An asparagine stands out on this target, a histidine kinase from Bacillota: it is a polar side chain on a helical surface made mostly of leucine, isoleucine and valine. A binder that covers the greasy surface around it must also offer that asparagine a partner. Charged residues line one side of the site, and a cysteine and an aspartate sit in a loop at its far end. The binder is a 76-residue minibinder whose two helices lie against this surface. Every complex described here is a computed model, and every binding outcome is a prediction drawn from such models, not a laboratory measurement.

Target sequence: MTEDELLENASKLTSITNQLKLISRLIENVEYARLSGDEPTVFYQINSGLLGIINEGLVDIQEVIKGVSDEICPD

Starting binder sequence: NRRRRRIIEILEEMIELAKELLDTQDQLQDVADKMEDDDDDDDDDEYEERFASNLHEMLRIAKKLVDTVEELIDVL

Modelled complex:
Amino acid sequence: MTEDELLENASKLTSITNQLKLISRLIENVEYARLSGDEPTVFYQINSGLLGIINEGLVDIQEVIKGVSDEICPD
Amino acid sequence: NRRRRRIIEILEEMIELAKELLDTQDQLQDVADKMEDDDDDDDDDEYEERFASNLHEMLRIAKKLVDTVEELIDVL
Repeated sequence: MTEDELLENASKLTSITNQLKLISRLIENVEYARLSGDEPTVFYQINSGLLGIINEGLVDIQEVIKGVSDEICPD
Repeated sequence: NRRRRRIIEILEEMIELAKELLDTQDQLQDVADKMEDDDDDDDDDEYEERFASNLHEMLRIAKKLVDTVEELIDVL
């Protein structure tokens, strides 16, 4: 694997860690609202499509992981 | 070959964690949908516990996945 290919894979991996950290913060915000008894906020986050956006982000992350795996270990 | 075997193990763990995270997110969505539609007050504590449990599980898996990805970056 060339140096350029190694750098590209490392960049993709760094990007998904940032995306996962963002998703984690969104989840933490929902948990904070729940623990504070703020049911209107929890209800709004669920009904605004937040979980669907998270799902799309996680699917994209899964695809990146698979792609990096195939490039590093082509089976 | 020890390094290559390590990389393969990390990648397999990353793939599994991503699958578990998606599965847990699907369960969270299912619970959220039921909480929205359910008028029966008797079930509120059960759904709230399931909602909280899935939130906590998603956080745990997401943080573990970040750690695992960072480990791969360090090994590469």

The asparagine is the target's N55. In the starting model, Q25 on the binder's first helix hydrogen-bonds to it and to the backbone of the target's L51. The rest of that helix runs along L58, Q62, I65, S69 and I72 of the target. The binder's second helix covers the target's L13, L20, I27 and V30, with K63 and E70 forming salt bridges to the target's E28 and K21.

The first step combined I8R/L11F, both on the binder's first helix. I8 had packed against the target's C73, and L11 against S69 and I72. Computed binding went up, and the pair became the running best. R8 now formed a salt bridge with the target's D75, while F11 reached V68, S69, I72 and C73. A likely reason is that opposite charges met at one position and a larger greasy surface was buried at the other, though the two were not tested apart.

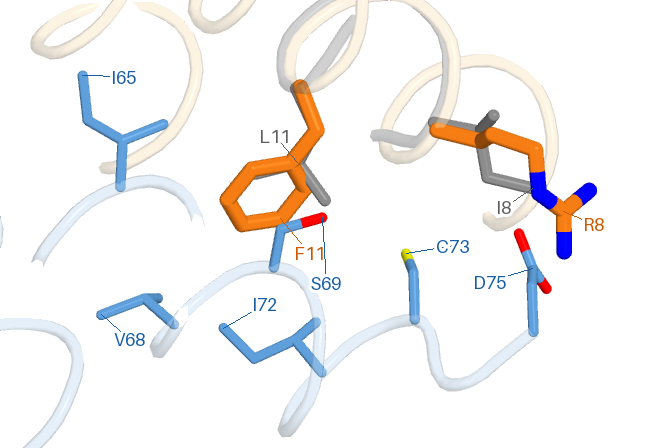
The I8R and L11F mutations, with old side chains gray, new ones orange, and the target's I65, V68, S69, I72, C73 and D75 blue. Here and below, any dashes link polar atoms that lie close in one sampled model; the text goes by what most predictions agree on, which may be fewer bonds.

The next step was R8L/L28S. R8 held the salt bridge to the target's D75, and L28 packed on the target's L51. The modelled interface deteriorated sharply, so both mutations were dropped. L8 touched only C73, S28 had little contact left with L51, and the binder's F51 lost its packing on V30, R34 and V42. The loss of a charge pair and the swap of a greasy side chain for a small polar one both plausibly contributed.

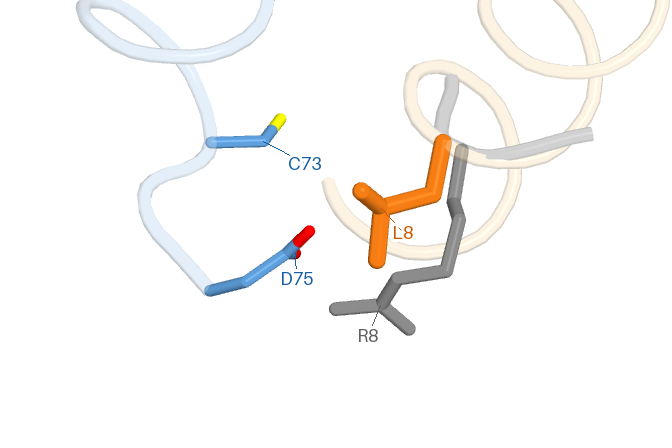
The R8L mutation beside the target's C73 and D75.

I15Y/L22M/M58E followed. I15 had only marginal contact with the target's I65 and S69, L22 packed on L58 and Q62, and M58 on I27. The result ranked far worse than the running best, which stayed in place. Y15 merely grazed Q62, M22 kept both of L22's contacts, and E58 still lay against I27. Elsewhere, Q25 lost its hydrogen bond to N55. A negative charge set against greasy I27 is a reasonable suspect, but the three mutations came together.

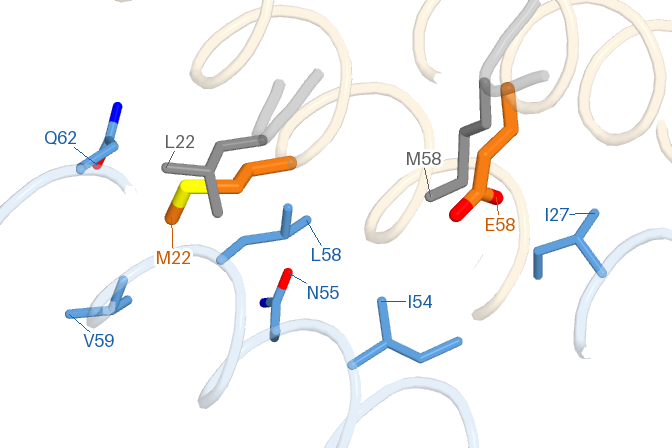
The L22M and M58E mutations, with the target's I27, I54, N55, L58, V59 and Q62.

Q25H/H56R came next. Q25 made the two hydrogen bonds described above and packed on the target's N55 and L58, while H56 hydrogen-bonded to E31 and packed on it. Predicted affinity decreased, and neither mutation was kept. H25 retained the bond to L51's backbone and packed on L51, I54, N55 and L58, but lost the hydrogen bond to N55. R56 gained a salt bridge with E31, yet it also sat near the target's R34, where two positive charges would repel. That repulsion may have offset the gain.

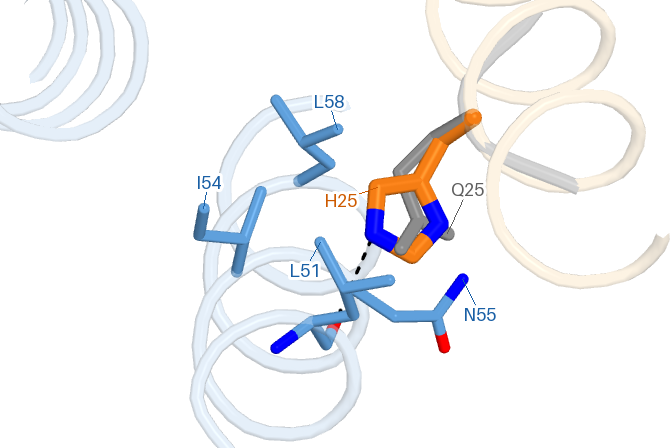
The Q25H mutation, with the target's L51, I54, N55 and L58.

D26Y/E36D touched two positions at the edge of the interface: D26 was barely in reach of the target's N55, and E36 of N47. Computed binding was essentially unchanged, and the running best stood. Y26 did hydrogen-bond to N55 and pack on it, while D36 made only faint contact with F43 and N47. The contacts don't explain why the added bond brought no predicted gain.

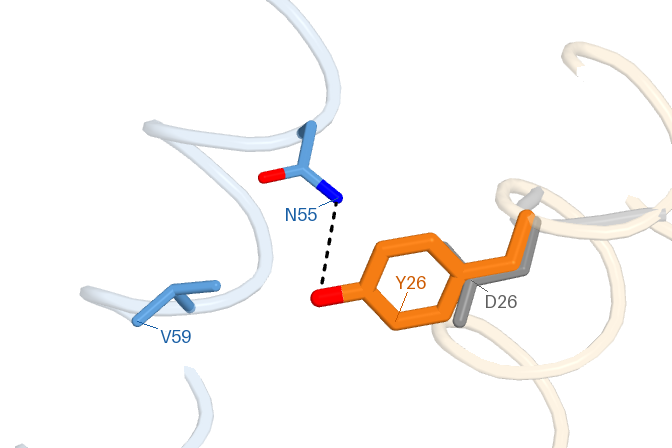
The D26Y mutation, with the target's N55 and V59.

A18I/E36V was made on the same helix. A18 had only slight contact with the target's I65, and E36 with N47. The modelled interface improved, and both mutations were carried forward. I18 packed on L58, I61, Q62 and I65, and V36 on F43. Both changes put more greasy surface against a greasy part of the target, which probably helped, although their shares can't be separated.

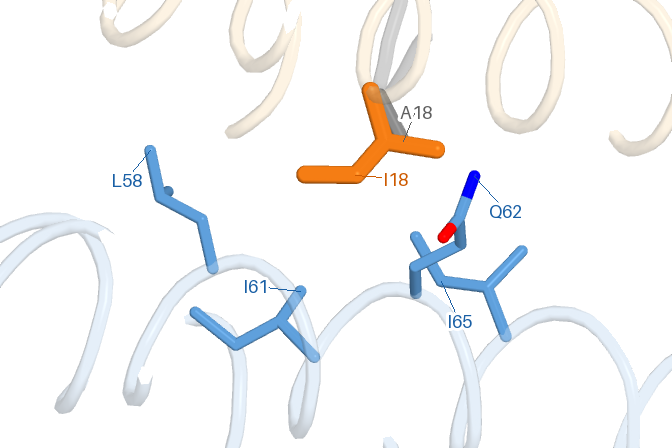
The A18I mutation, with the target's L58, I61, Q62 and I65.

In E48Q/H56F/L65M, all three positions lie on the binder's second helix. E48 sat near the target's E39, a pairing of like charges; H56 hydrogen-bonded to E31 and packed on it; L65 packed on L20. This version ranked worse and was set aside. Q48 made a hydrogen bond to R34, F56 packed on E31 without the hydrogen bond, and M65 kept its contact with L20. Losing the polar partner for E31 is one plausible cost, but the blame can't be assigned to a single mutation.

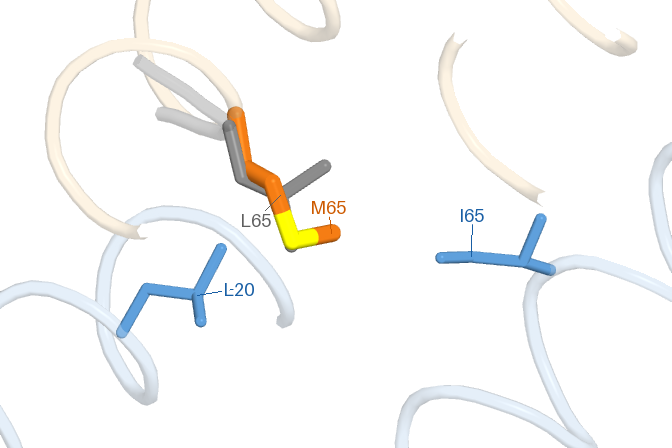
The L65M mutation, with the target's L20 and I65.

M14E/F51L/A52Q changed one residue on the first helix and two on the second. M14 packed on the target's I65, F51 on V30, R34, V42 and I46, and A52 on R34. Predicted affinity decreased by a wide margin, and the running best was unchanged. L51 kept only R34, E14 stayed against I65, and Q52 stayed on R34. Q25 also lost its hydrogen bond to N55. Placing a charge against I65 and shrinking an aromatic side chain both look unfavorable, but nothing here isolates either.

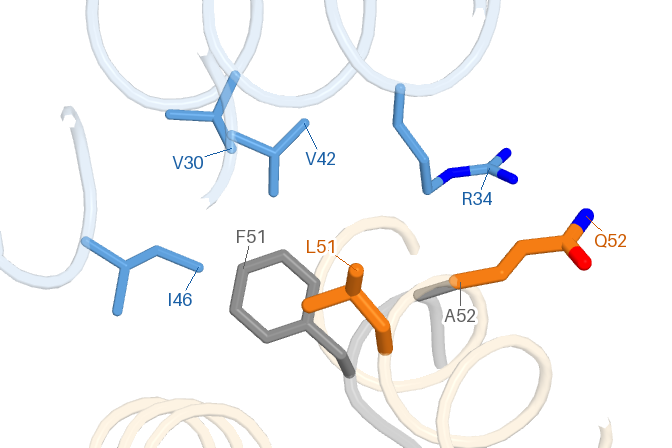
The F51L and A52Q mutations, with the target's V30, R34, V42 and I46.

D26Y returned in D26Y/L55Y. D26 still barely met the target's N55, and L55 packed on I27, V30 and E31. The design ranked worse, and both mutations were discarded. This time Y26 made no hydrogen bond and scarcely touched N55, while Y55 lost contact with E31 and F51 lost V30. Since D26Y had been neutral beside E36D, L55Y is the likelier culprit; a bulkier side chain with a polar hydroxyl may fit this greasy patch less well.

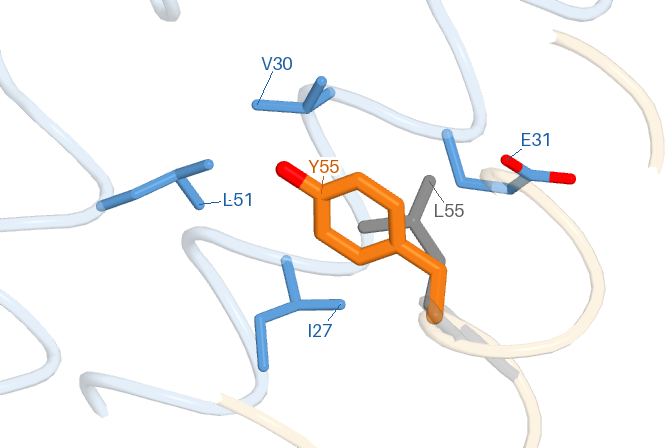
The L55Y mutation, with the target's I27, V30, E31 and L51.

F11S/L22F altered two contacts on the first helix. F11 packed on the target's V68, S69, I72 and C73, and L22 on L58 and Q62. Computed binding went down, and the running best remained. S11 was left with faint contact to I65 and S69, whereas F22 packed on N55, L58 and V59. I18 lost L58 and I65, and Q25 lost its hydrogen bond to N55. The small, polar serine buries far less greasy surface than phenylalanine, which may account for part of the drop.

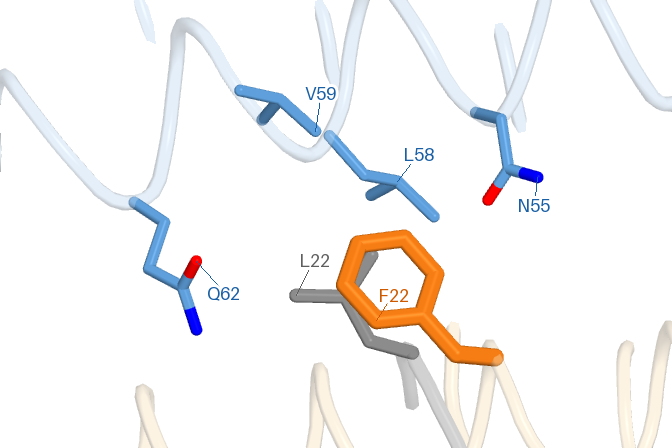
The L22F mutation, with the target's N55, L58, V59 and Q62.

D44A/E48M/I73L was applied to the second helix. D44 had no steady contact with the target, E48 still faced E39 with like charge, and I73 packed on L13. The result ranked better, and all three mutations joined the running best. M48 packed on R34, E39, V42 and F43, L73 on A10 and L13, and A44 still touched nothing steadily. Replacing a repelling charge with a flexible greasy side chain is the most natural explanation, though the three were never separated.

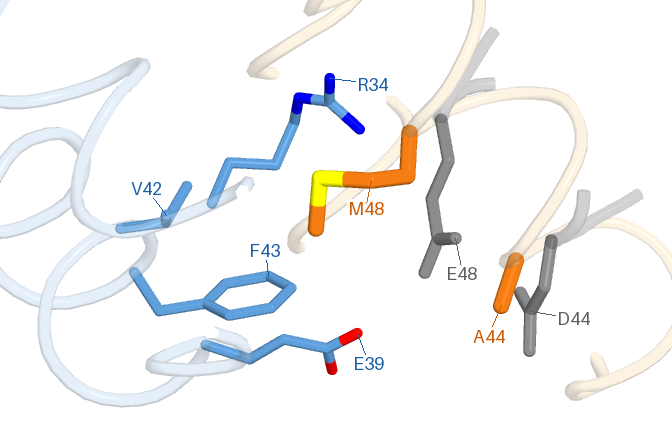
The E48M and D44A mutations, with the target's R34, E39, V42 and F43.

F51L/A62G/L72Q came next. F51 packed on the target's V30, V42 and I46, A62 barely met S24, and L72 packed on L13. Predicted affinity held about level, so nothing was adopted. L51 had only weak contact with V42 and I46, G62 had no steady contact, and Q72 hardly met L13. So much lost packing might be expected to cost more, and the contacts don't explain why it didn't.

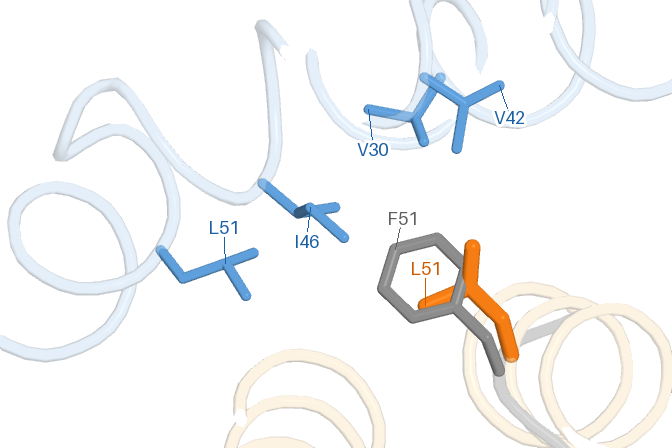
The F51L mutation, with the target's V30, V42, I46 and L51.

A32Y/M58R affected both helices. A32 packed on the target's I46, and M58 on I27. The modelled interface became far worse, and the mutations were rejected. Y32 had gained packing on F43, I46 and N47 and a hydrogen bond to N47, but R58 only grazed I27, I54 and L58, and Q25 lost its hydrogen bond to N55. A positive charge seems no better suited to I27 than the negative one tried earlier, although A32Y may share the blame.

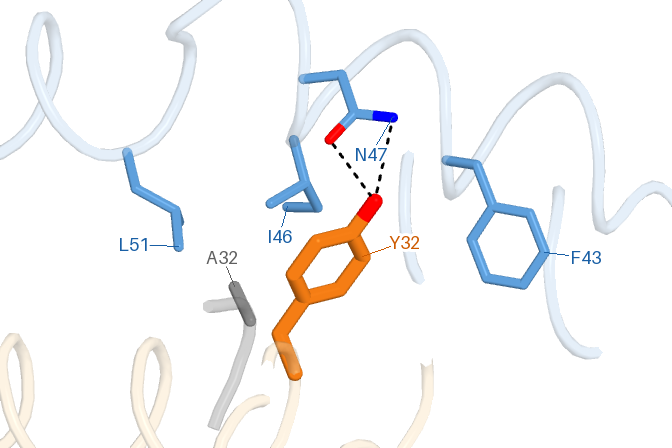
The A32Y mutation, with the target's F43, I46, N47 and L51.

L22I/V69I exchanged greasy residues for others of their kind. L22 packed on the target's L58 and Q62, and V69 on L13 and T17. Computed binding barely moved, and the running best was kept. I22 added V59 to its contacts and I69 added I16. Side chains of such similar character probably do much the same job here.

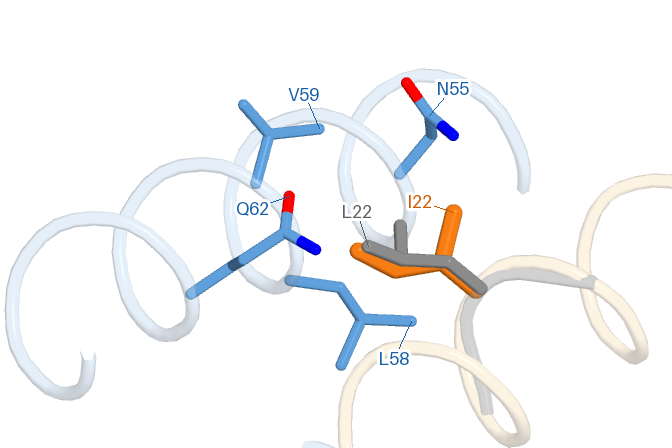
The L22I mutation, with the target's N55, L58, V59 and Q62.

R4M/K19A/Q25H mixed marginal positions with a central one. R4 had no steady target contact, K19 barely met Q62, and Q25 held its hydrogen bonds to L51's backbone and N55 while packing on N55 and L58. The outcome was about even, and no mutation was retained. M4 made slight contact with I72 and C73, A19 changed little, and H25 kept the backbone bond while packing on L51, I54, N55 and L58. That added packing may compensate for the lost bond to N55.

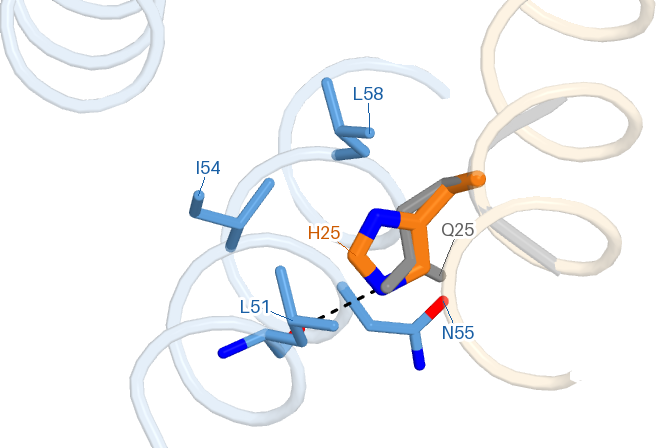
The Q25H mutation in this step, with the target's L51, I54, N55 and L58.

Q25H appeared again in Q25H/V66I. Q25's contacts were as before, and V66 packed on the target's L20 and K21. Predicted affinity again stayed about the same, leaving the running best in place. H25 made the same exchange of a hydrogen bond for packing, and I66 kept both of V66's contacts. With Q25H neutral in two pairings, H56R becomes the likelier cause of the earlier decline, though it was never tested alone.

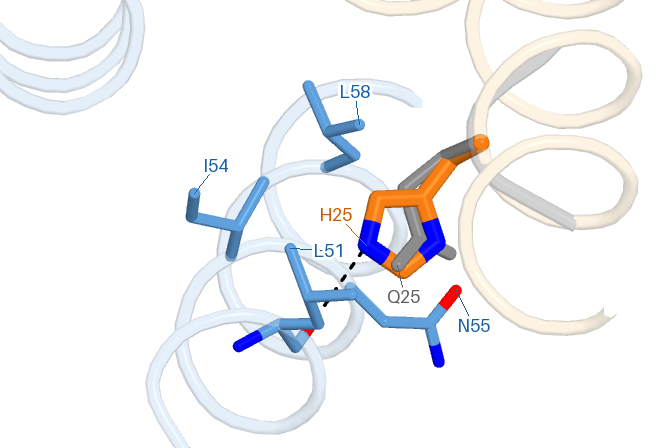
The Q25H mutation alongside V66I, with the target's L51, I54, N55 and L58.

The overall best is therefore the design that took on D44A/E48M/I73L, which also carries I8R/L11F and A18I/E36V. It is predicted to bind far better than the starting design.

Final binder sequence: NRRRRRIREIFEEMIELIKELLDTQDQLQDVADKMVDDDDDDDADEYMERFASNLHEMLRIAKKLVDTVEELLDVL

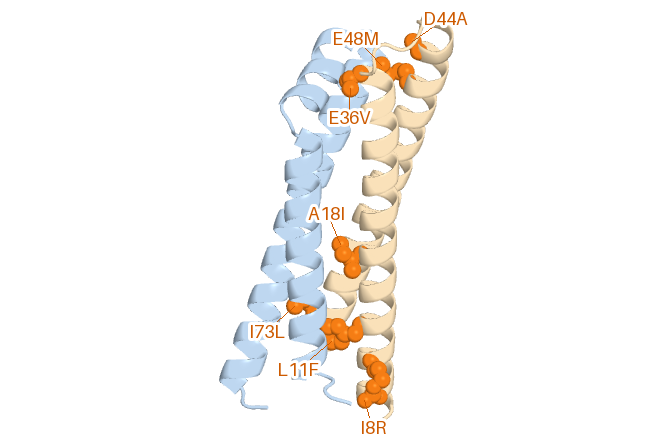
The whole final complex, with the target pale blue, the binder pale orange, and the side chains that differ from the start shown as orange spheres.

What this target wants from a binder, as far as the predictions show, is a long greasy seam with polar groups at a few set places. On the binder's first helix, they favor phenylalanine at 11 against V68, S69, I72 and C73, isoleucine at 18 against L58, I61 and I65, and valine at 36 against F43. Position 22 accepts leucine or isoleucine, while methionine and phenylalanine appeared only in combinations that ranked lower. Leucine at 28 suits L51, and serine there came with a steep predicted loss. Arginine at 8 entered with a gain and left with a loss, but its salt bridge to D75 is absent from the final model's main contacts, so its role is less certain.

On the second helix, methionine at 48 is favored over glutamate beside E39, and leucine at 55 over tyrosine against I27 and V30. Methionine at 58 should stay uncharged, since both glutamate and arginine came with large predicted losses. Histidine at 56 pairs well with E31, and neither arginine nor phenylalanine did better in company. Phenylalanine at 51 fills a greasy pocket, but leucine was tolerated in one combination, so it isn't strictly required. N55 is served by glutamine at 25, with histidine a near equal.

The predictions advise against charges facing I27 or I65, negative charge near E39, and small polar residues where the seam is greasy. They also caution that an extra contact, such as those tyrosine made at 26 or 32, doesn't by itself promise better binding.